The target, a DUF4192 family protein: MTFEDLPDTWAAQPLEDPGLAADVVDLLVGHADRLDGCLCLLLLDHDLRLVQPLMVAEVGPERDPWGAREGLLAVLAPLDIGGVLGARGRDGSVLLTDTDRQWHEMLLDVCRHAEVPLLGAYLATPGTVRAFPPPLGAFGDVAS

The starting design, an 89-residue minibinder: MLKIRIRFDDNDNRLRIEFEDEDGKVVFKIIISIKSDIKSVEALLDFLEKLVDLADDEVEYNDKEYSKEEFKAAIEILKYILELFALLQ

The two are predicted to dock like this:
Amino acid sequence: MTFEDLPDTWAAQPLEDPGLAADVVDLLVGHADRLDGCLCLLLLDHDLRLVQPLMVAEVGPERDPWGAREGLLAVLAPLDIGGVLGARGRDGSVLLTDTDRQWHEMLLDVCRHAEVPLLGAYLATPGTVRAFPPPLGAFGDVAS
Amino acid sequence: MLKIRIRFDDNDNRLRIEFEDEDGKVVFKIIISIKSDIKSVEALLDFLEKLVDLADDEVEYNDKEYSKEEFKAAIEILKYILELFALLQ
């Protein structure tokens, strides 16, 4: 199933539920795209409904994550959207690498500077989709 | 100076968009999947209009060059037509 095959009703649902968001990422990030390496951004409106998936191409293991920063910022900054879900697609196992972490940090930086919420970030490998763990500072709220 | 090259690939129903600097080096590539319902096409056209605004001179679509103004005008006409179809539903 591809993006063009999705029923119109899924596009009308807010992507607030993490399980639903992961399922949509799994559907939109095809297995060929994972094998080639990609970065997928799901652009959400102010009701958190999917407006437009966008894929950054040629994001294989040798690609510097921070090299995409300027292009992504230029594209996202003028948009009037409610948030973004990010997904790195790659070959290999679901075990997070330092490069995966750098892609996640780059997405956080871009969304911060574009003033767009990054509502979730995912790793899509051929076997599964998983959420990135929260950034290290996220546990500060728990330890209050 | 930024040049935008857009190619439609009907094998997978995707737009492939490359951003080139003034030396002809591709500095950013994106891929956009097309879904044919009215709301999705309107969203795509809105997004393309904003992308084309990043270009300084011309947009290449399927190996033909168009002025930025010509391409944006076509987008605005398509958006208007889609809005009329949406009102009829």

The site centred on a target strand running from V51 to A57. The binder's third strand paired with it through backbone hydrogen bonds, binder K29 to target A57 and binder I31 to target M55. Alongside, the binder's first helix covered a hydrophobic patch that included target L43, V75 and L79, while a binder loop reached the target's N-terminal segment. All the structures and outcomes here were computed, and none was measured in an experiment.

Trial 1 combined two binder mutations, D37→N and A43→Q. In the loop, D37 lay against the like-charged target D8, and in the helix A43 touched target V51. Adding the pair was predicted to weaken binding. N37 made no lasting contact and Q43 still met V51, while binder N13 lost a hydrogen bond to target E4. Any relief from charge repulsion was apparently outweighed, though neither mutation could be blamed individually.

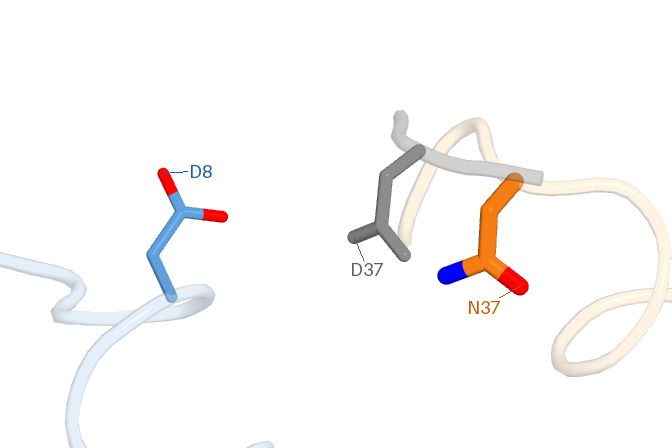
D37→N beside target D8, with the old side chain in gray, the new one in orange and the target in blue. The close-ups each come from a single predicted structure, whose polar contacts are dashed; the text follows the consensus of the predictions, so the two can differ.

Trial 2 made A43→E alone, replacing the methyl group that rested on target V51. The variant's modelled grip was looser than that of the baseline, still the starting design. Glutamate only grazed V51, and its charge was probably a poor match for this largely nonpolar surface.

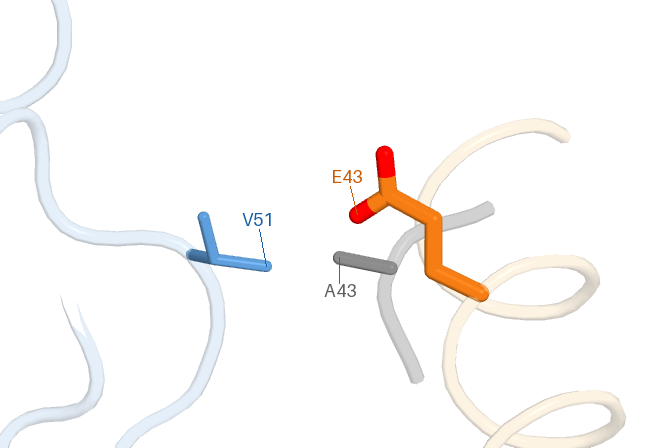
A43→E beside target V51.

Trial 3 tested F28→E on the third strand, where the ring lay against target V56, G71 and L72. Relative to the baseline, predicted affinity was lowered. E28 kept V56 and formed a salt bridge with target R63 but let go of the other two. In this background, the ion pair seemingly did not repay the lost packing.

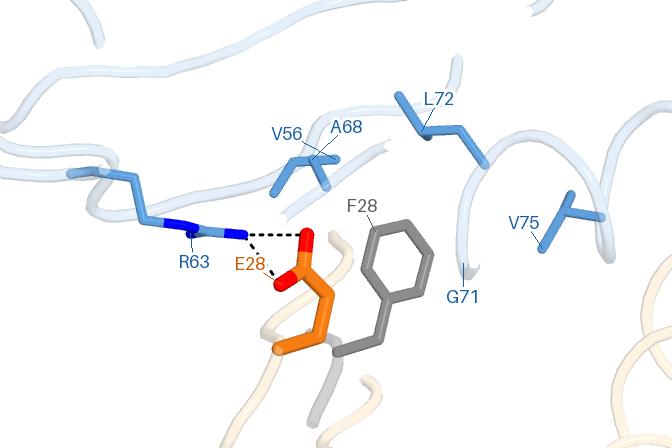
F28→E among target V56, R63, G71 and L72.

Trial 4 paired I34→Q with L54→Y. Binder I34 had brushed target F3 and E4, and binder L54 had sat on target A74 and V75. Together the mutations lowered the computed affinity. Q34 skimmed target Q52, Y54 kept only A74, and binder R14 lost its salt bridge to target D33. A poorer fit between the helices may have contributed, but neither change was tested separately.

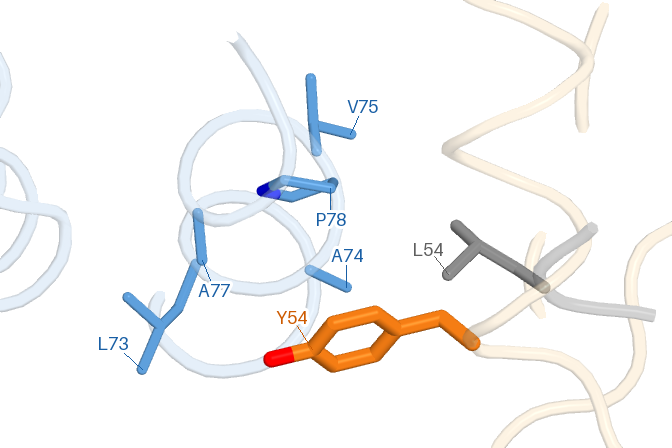
Binder L54→Y near target A74, V75 and P78.

Trial 5 made S36→E at a loop position with no persistent target contact. Carrying it, the modelled complex appeared about as stable as the baseline. Glutamate found no partner either, which probably explained the indifference, and it was not kept.

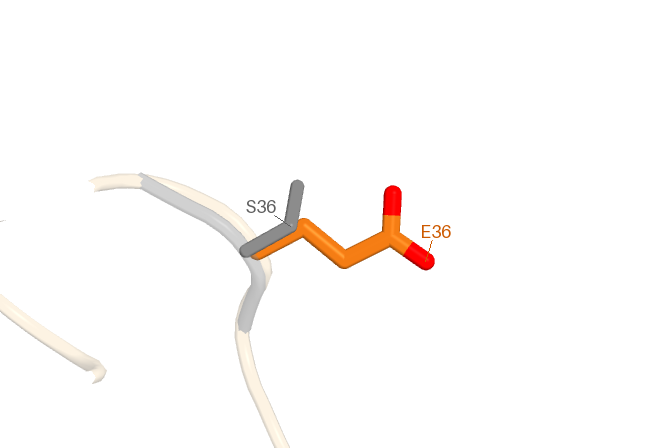
S36→E, with no target residue near enough to be drawn.

Trial 6 brought I30→G, I31→M, I32→V and F47→Y. Binder I30 had touched target L54 and V56, I31 had paired with target M55, and I32 had grazed target Q52 and P53. Binder F47 had nestled among target L43, L54, V75 and L79. These mutations were expected to make binding far weaker. The binder could no longer be placed reliably, so there were no new contacts to read. Glycine may have loosened the strand, or the tyrosine hydroxyl may have been costly to bury.

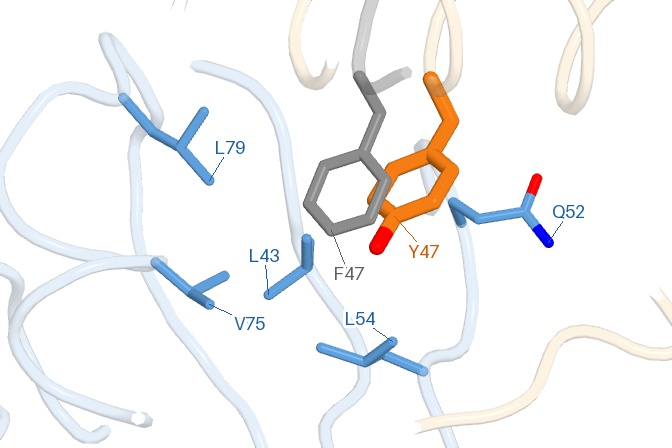
F47→Y among target L43, Q52, L54, V75 and L79.

In trial 7, D37→E lengthened the acidic side chain next to target D8. The predicted grip was hardly tighter or looser than before. E37 brushed target W10 and A11, and binder I38 gained target L50 and P53, but binder S33 and K35 left target F3. The loop seemed to have made an even trade, and the baseline stood.

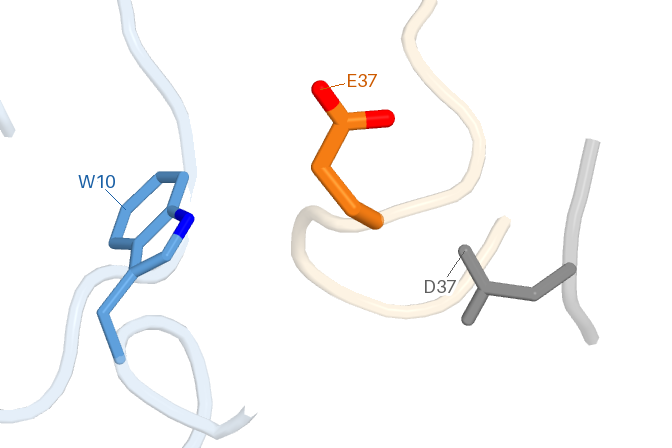
D37→E near target W10, with the old binder laid onto the new pose.

Trial 8 tried F28→D, again removing the ring from target V56, G71 and L72. Computed affinity fell far below the baseline, and no dependable binding arrangement emerged. Aspartate is shorter than glutamate and a poor strand former, so it may have sacrificed the packing without reaching target R63 in return.

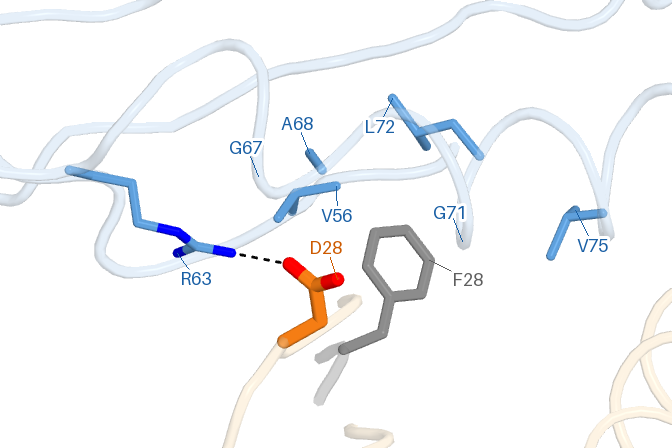
F28→D among target V56, R63, G71 and L72.

Trial 9 made I32→R at a strand position only lightly in contact with target Q52 and P53. The effect was a large drop in predicted affinity, with the binder's placement left uncertain. The sparse original contacts did not explain this. Possibly there was no room for a long, charged side chain beside the paired strands.

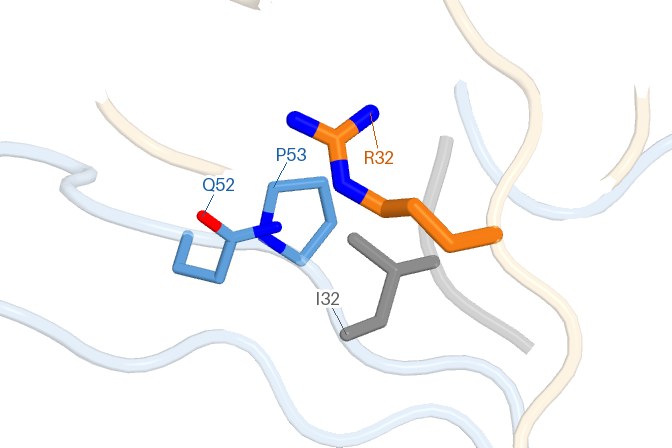
I32→R beside target Q52 and P53.

In trial 10, F28→W enlarged the ring facing target V56, G71 and L72. With tryptophan, the computed complex looked about as stable as the baseline. W28 held on to V56 and exchanged the other two for target R63, G67 and A68, while the salt bridge from binder R14 to target D33 disappeared. Gains and losses presumably cancelled, and the mutation was dropped.

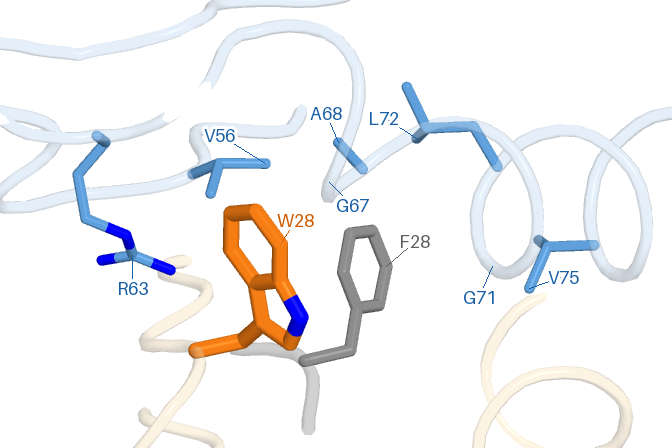
F28→W among target V56, R63, G67, A68, G71 and L72.

Trial 11 combined F28→Q, I30→Q, D37→K and L51→E. Binder F28 and I30 had shared target V56, D37 had neighboured target D8, and binder L51 had rested on target V75. The set was predicted to make binding much weaker. No trustworthy model of the complex resulted. Turning so much of the hydrophobic face polar at once was the likely cause.

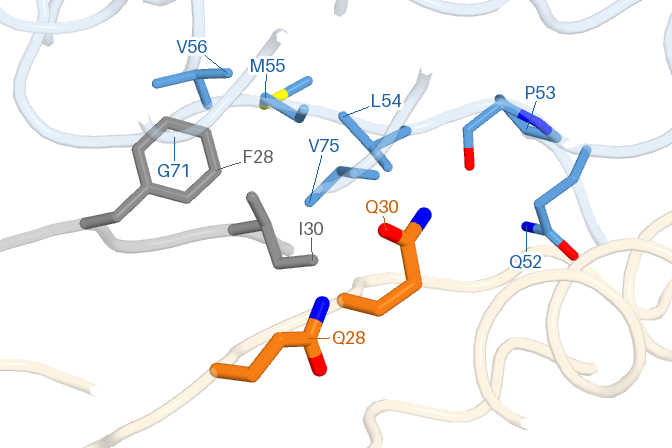
F28→Q and I30→Q near target L54, V56 and V75, with the variant laid onto the earlier design's pose.

Trial 12 made K35→F in the loop. The lysine had lain against target F3, E4, L6 and W10, hydrogen bonded to the L6 backbone and formed a salt bridge with target D8. The variant's predicted grip was tighter than before. F35 settled among target F3, P7, L28 and P53, and the backbone of binder L44 gained a hydrogen bond to target Q52. Burying a ring in that nonpolar cluster was probably worth more than polar bonds that compete with water. This became the baseline.

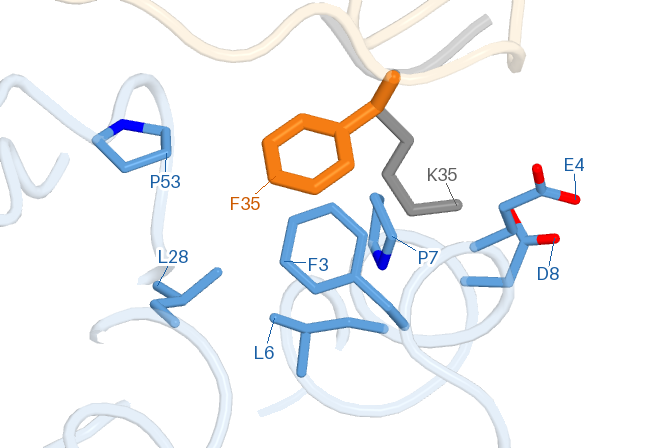
K35→F among target F3, L6, P7, D8, L28 and P53.

Trial 13 altered the third strand with F28→E, K29→T, I31→K and S33→P. Binder F28 had covered target V56, A68, G71 and L72. K29 and I31 had supplied the backbone pairing, K29 also bridging to target E58, and S33 had skimmed target F3 and Q52. Relative to the baseline, modelled affinity was raised, and all four were carried forward.

T29 and K31 preserved the pairing, P33 leaned on target P53, and salt bridges formed from binder E28 to target R63 and from binder R16 to target E58. Since F28→E alone had hurt the starting design, its effect either depended on context or was outweighed here. Threonine's preference for strands and proline's rigidity may have helped, but no single mutation could take the credit.

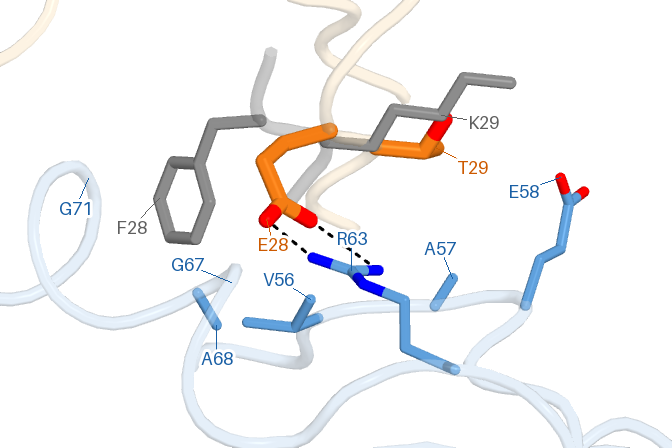
F28→E and K29→T near target V56, A57, E58 and R63.

Trial 14 tested I30→Y, where the isoleucine by then touched only target L54. The mutation raised predicted affinity and joined the baseline. Y30 spanned target L54, V56 and V75, and binder F35 regained target P53, lost in the previous step. The larger ring plausibly filled space between the target's strand and helix, perhaps including some vacated by binder F28.

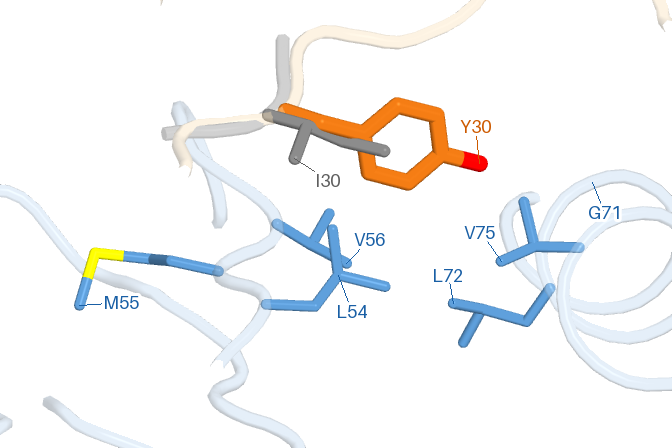
I30→Y among target L54, V56, L72 and V75.

Trial 15 made F47→T, removing the ring that contacted target L43, Q52, L54, V75 and L79. Carrying threonine, the modelled complex appeared about as stable as the baseline, which stayed unchanged. T47 retained just target L54 and V75, but binder I32 closed onto target Q52 and L54, and binder K39 formed a salt bridge with target D45. Those gains may have made up for the ring.

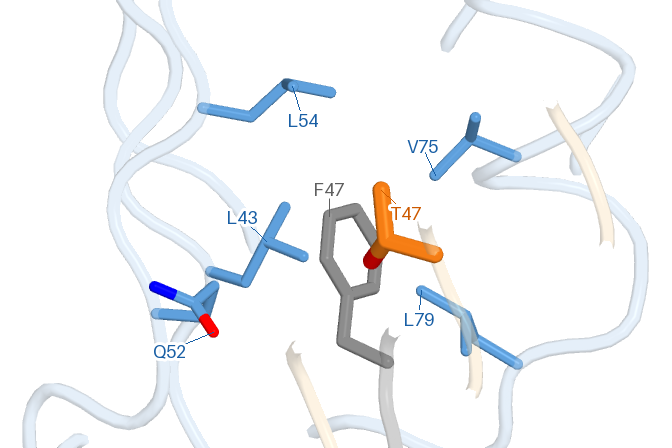
F47→T among target L43, Q52, L54, V75 and L79.

Trial 16 coupled A43→M with F47→T. Binder A43 had only brushed target V51 and Q52, one helical turn from where F47 covered the hydrophobic patch. Adding both was predicted to tighten binding, and the pair entered the baseline. M43 reached target L43, V51, Q52, L79 and I81, while T47 touched only target L54. Because F47→T alone had been neutral, the gain pointed to methionine, at least beside T47. Its flexible, nonpolar chain probably suited a pocket that glutamate and glutamine had not, and it took over some of the ring's former partners.

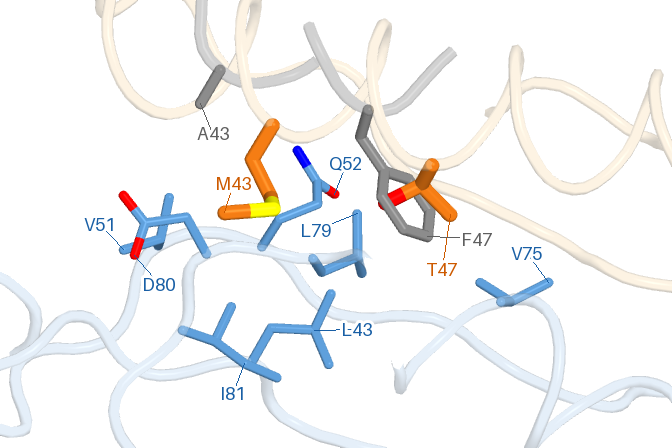
F47→T and A43→M among target L43, V51, Q52, L79 and I81.

Trial 17 brought K31→G, I34→W, M43→V and L44→N. Binder K31 had paired with target M55, touched A57 and bridged to E58. Binder I34 had no regular partner, M43 occupied its pocket, and L44 grazed target Q52. The variant's computed grip was far looser than before, and its position on the target was unresolved. Glycine in the pairing strand and a short, branched valine in the helix were both plausible culprits, though the four changes could not be separated.

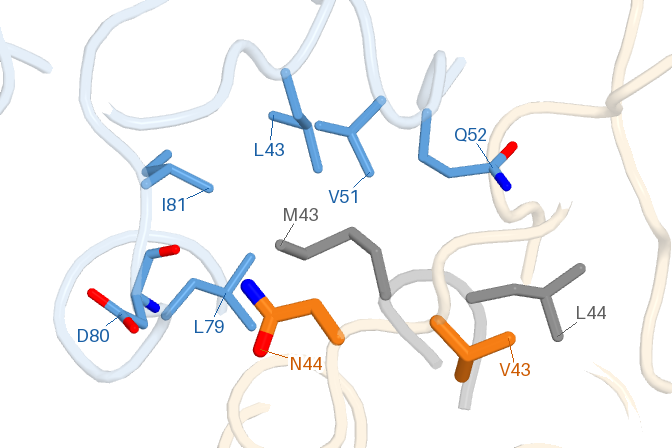
M43→V and L44→N near target L43, V51, Q52 and I81, with the variant laid onto the earlier design's pose.

Trial 18 tried K50→A, trimming a helix side chain that lay across target V75 and P78. Predicted affinity was neither appreciably raised nor lowered. A50 kept V75, and binder L54 picked up target A74, suggesting that the lysine's extra reach mattered little. The mutation was not retained.

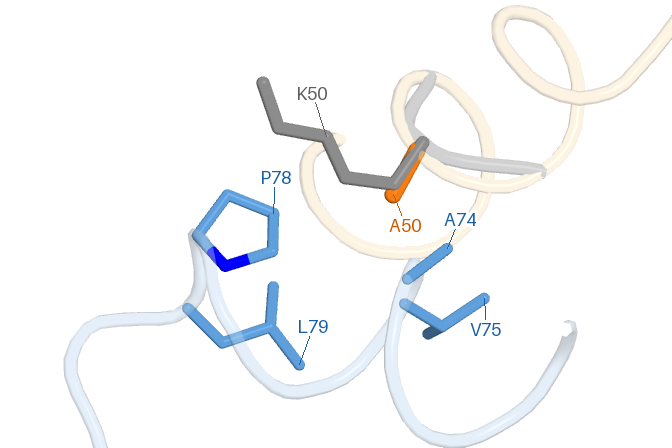
K50→A near target A74, V75, P78 and L79.

The best design carried F28→E, K29→T, I30→Y, I31→K, S33→P, K35→F, A43→M and F47→T. It was predicted to bind far better than the start, with a confidently modelled interface.

Its sequence: MLKIRIRFDDNDNRLRIEFEDEDGKVVETYKIPIFSDIKSVEMLLDTLEKLVDLADDEVEYNDKEYSKEEFKAAIEILKYILELFALLQ

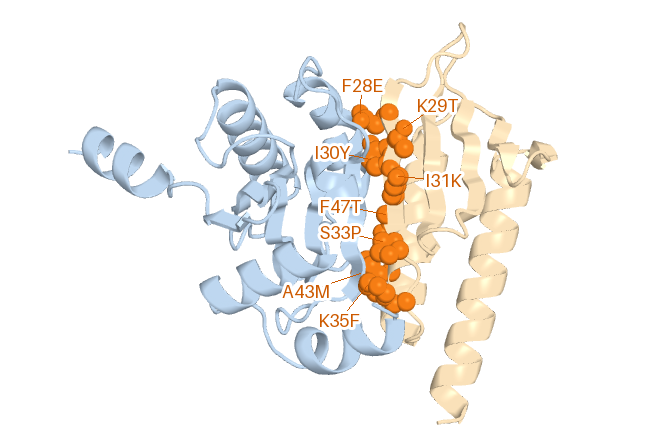
The whole final complex, with the target in pale blue, the binder in pale orange and the side chains that differ from the start as orange spheres.

Overall, the predictions favored a binder strand paired through positions 29 and 31 with target A57 and M55, surrounded by hydrophobic anchors. These were a tyrosine at 30 over target L54 and V56, a phenylalanine at 35 against target F3 and P53, and a methionine at 43 reaching toward target L43, L79 and I81. Binder I32, P33 and L51 filled out the packing. Charges sat around this core, with binder R14 facing target D33, R16 and K31 facing target E58, E28 facing target R63, and K39 facing target D45.

Binder positions 36 and 37 tolerated glutamate, and 47 and 50 tolerated smaller side chains. Position 28 accepted either aromatic ring tried, but glutamate came through only alongside other changes. The predictions argued against aspartate at 28, arginine at 32 and glutamate at 43, and, on the evidence of combined mutations only, against glycine in the pairing strand or making several hydrophobic contacts polar at once.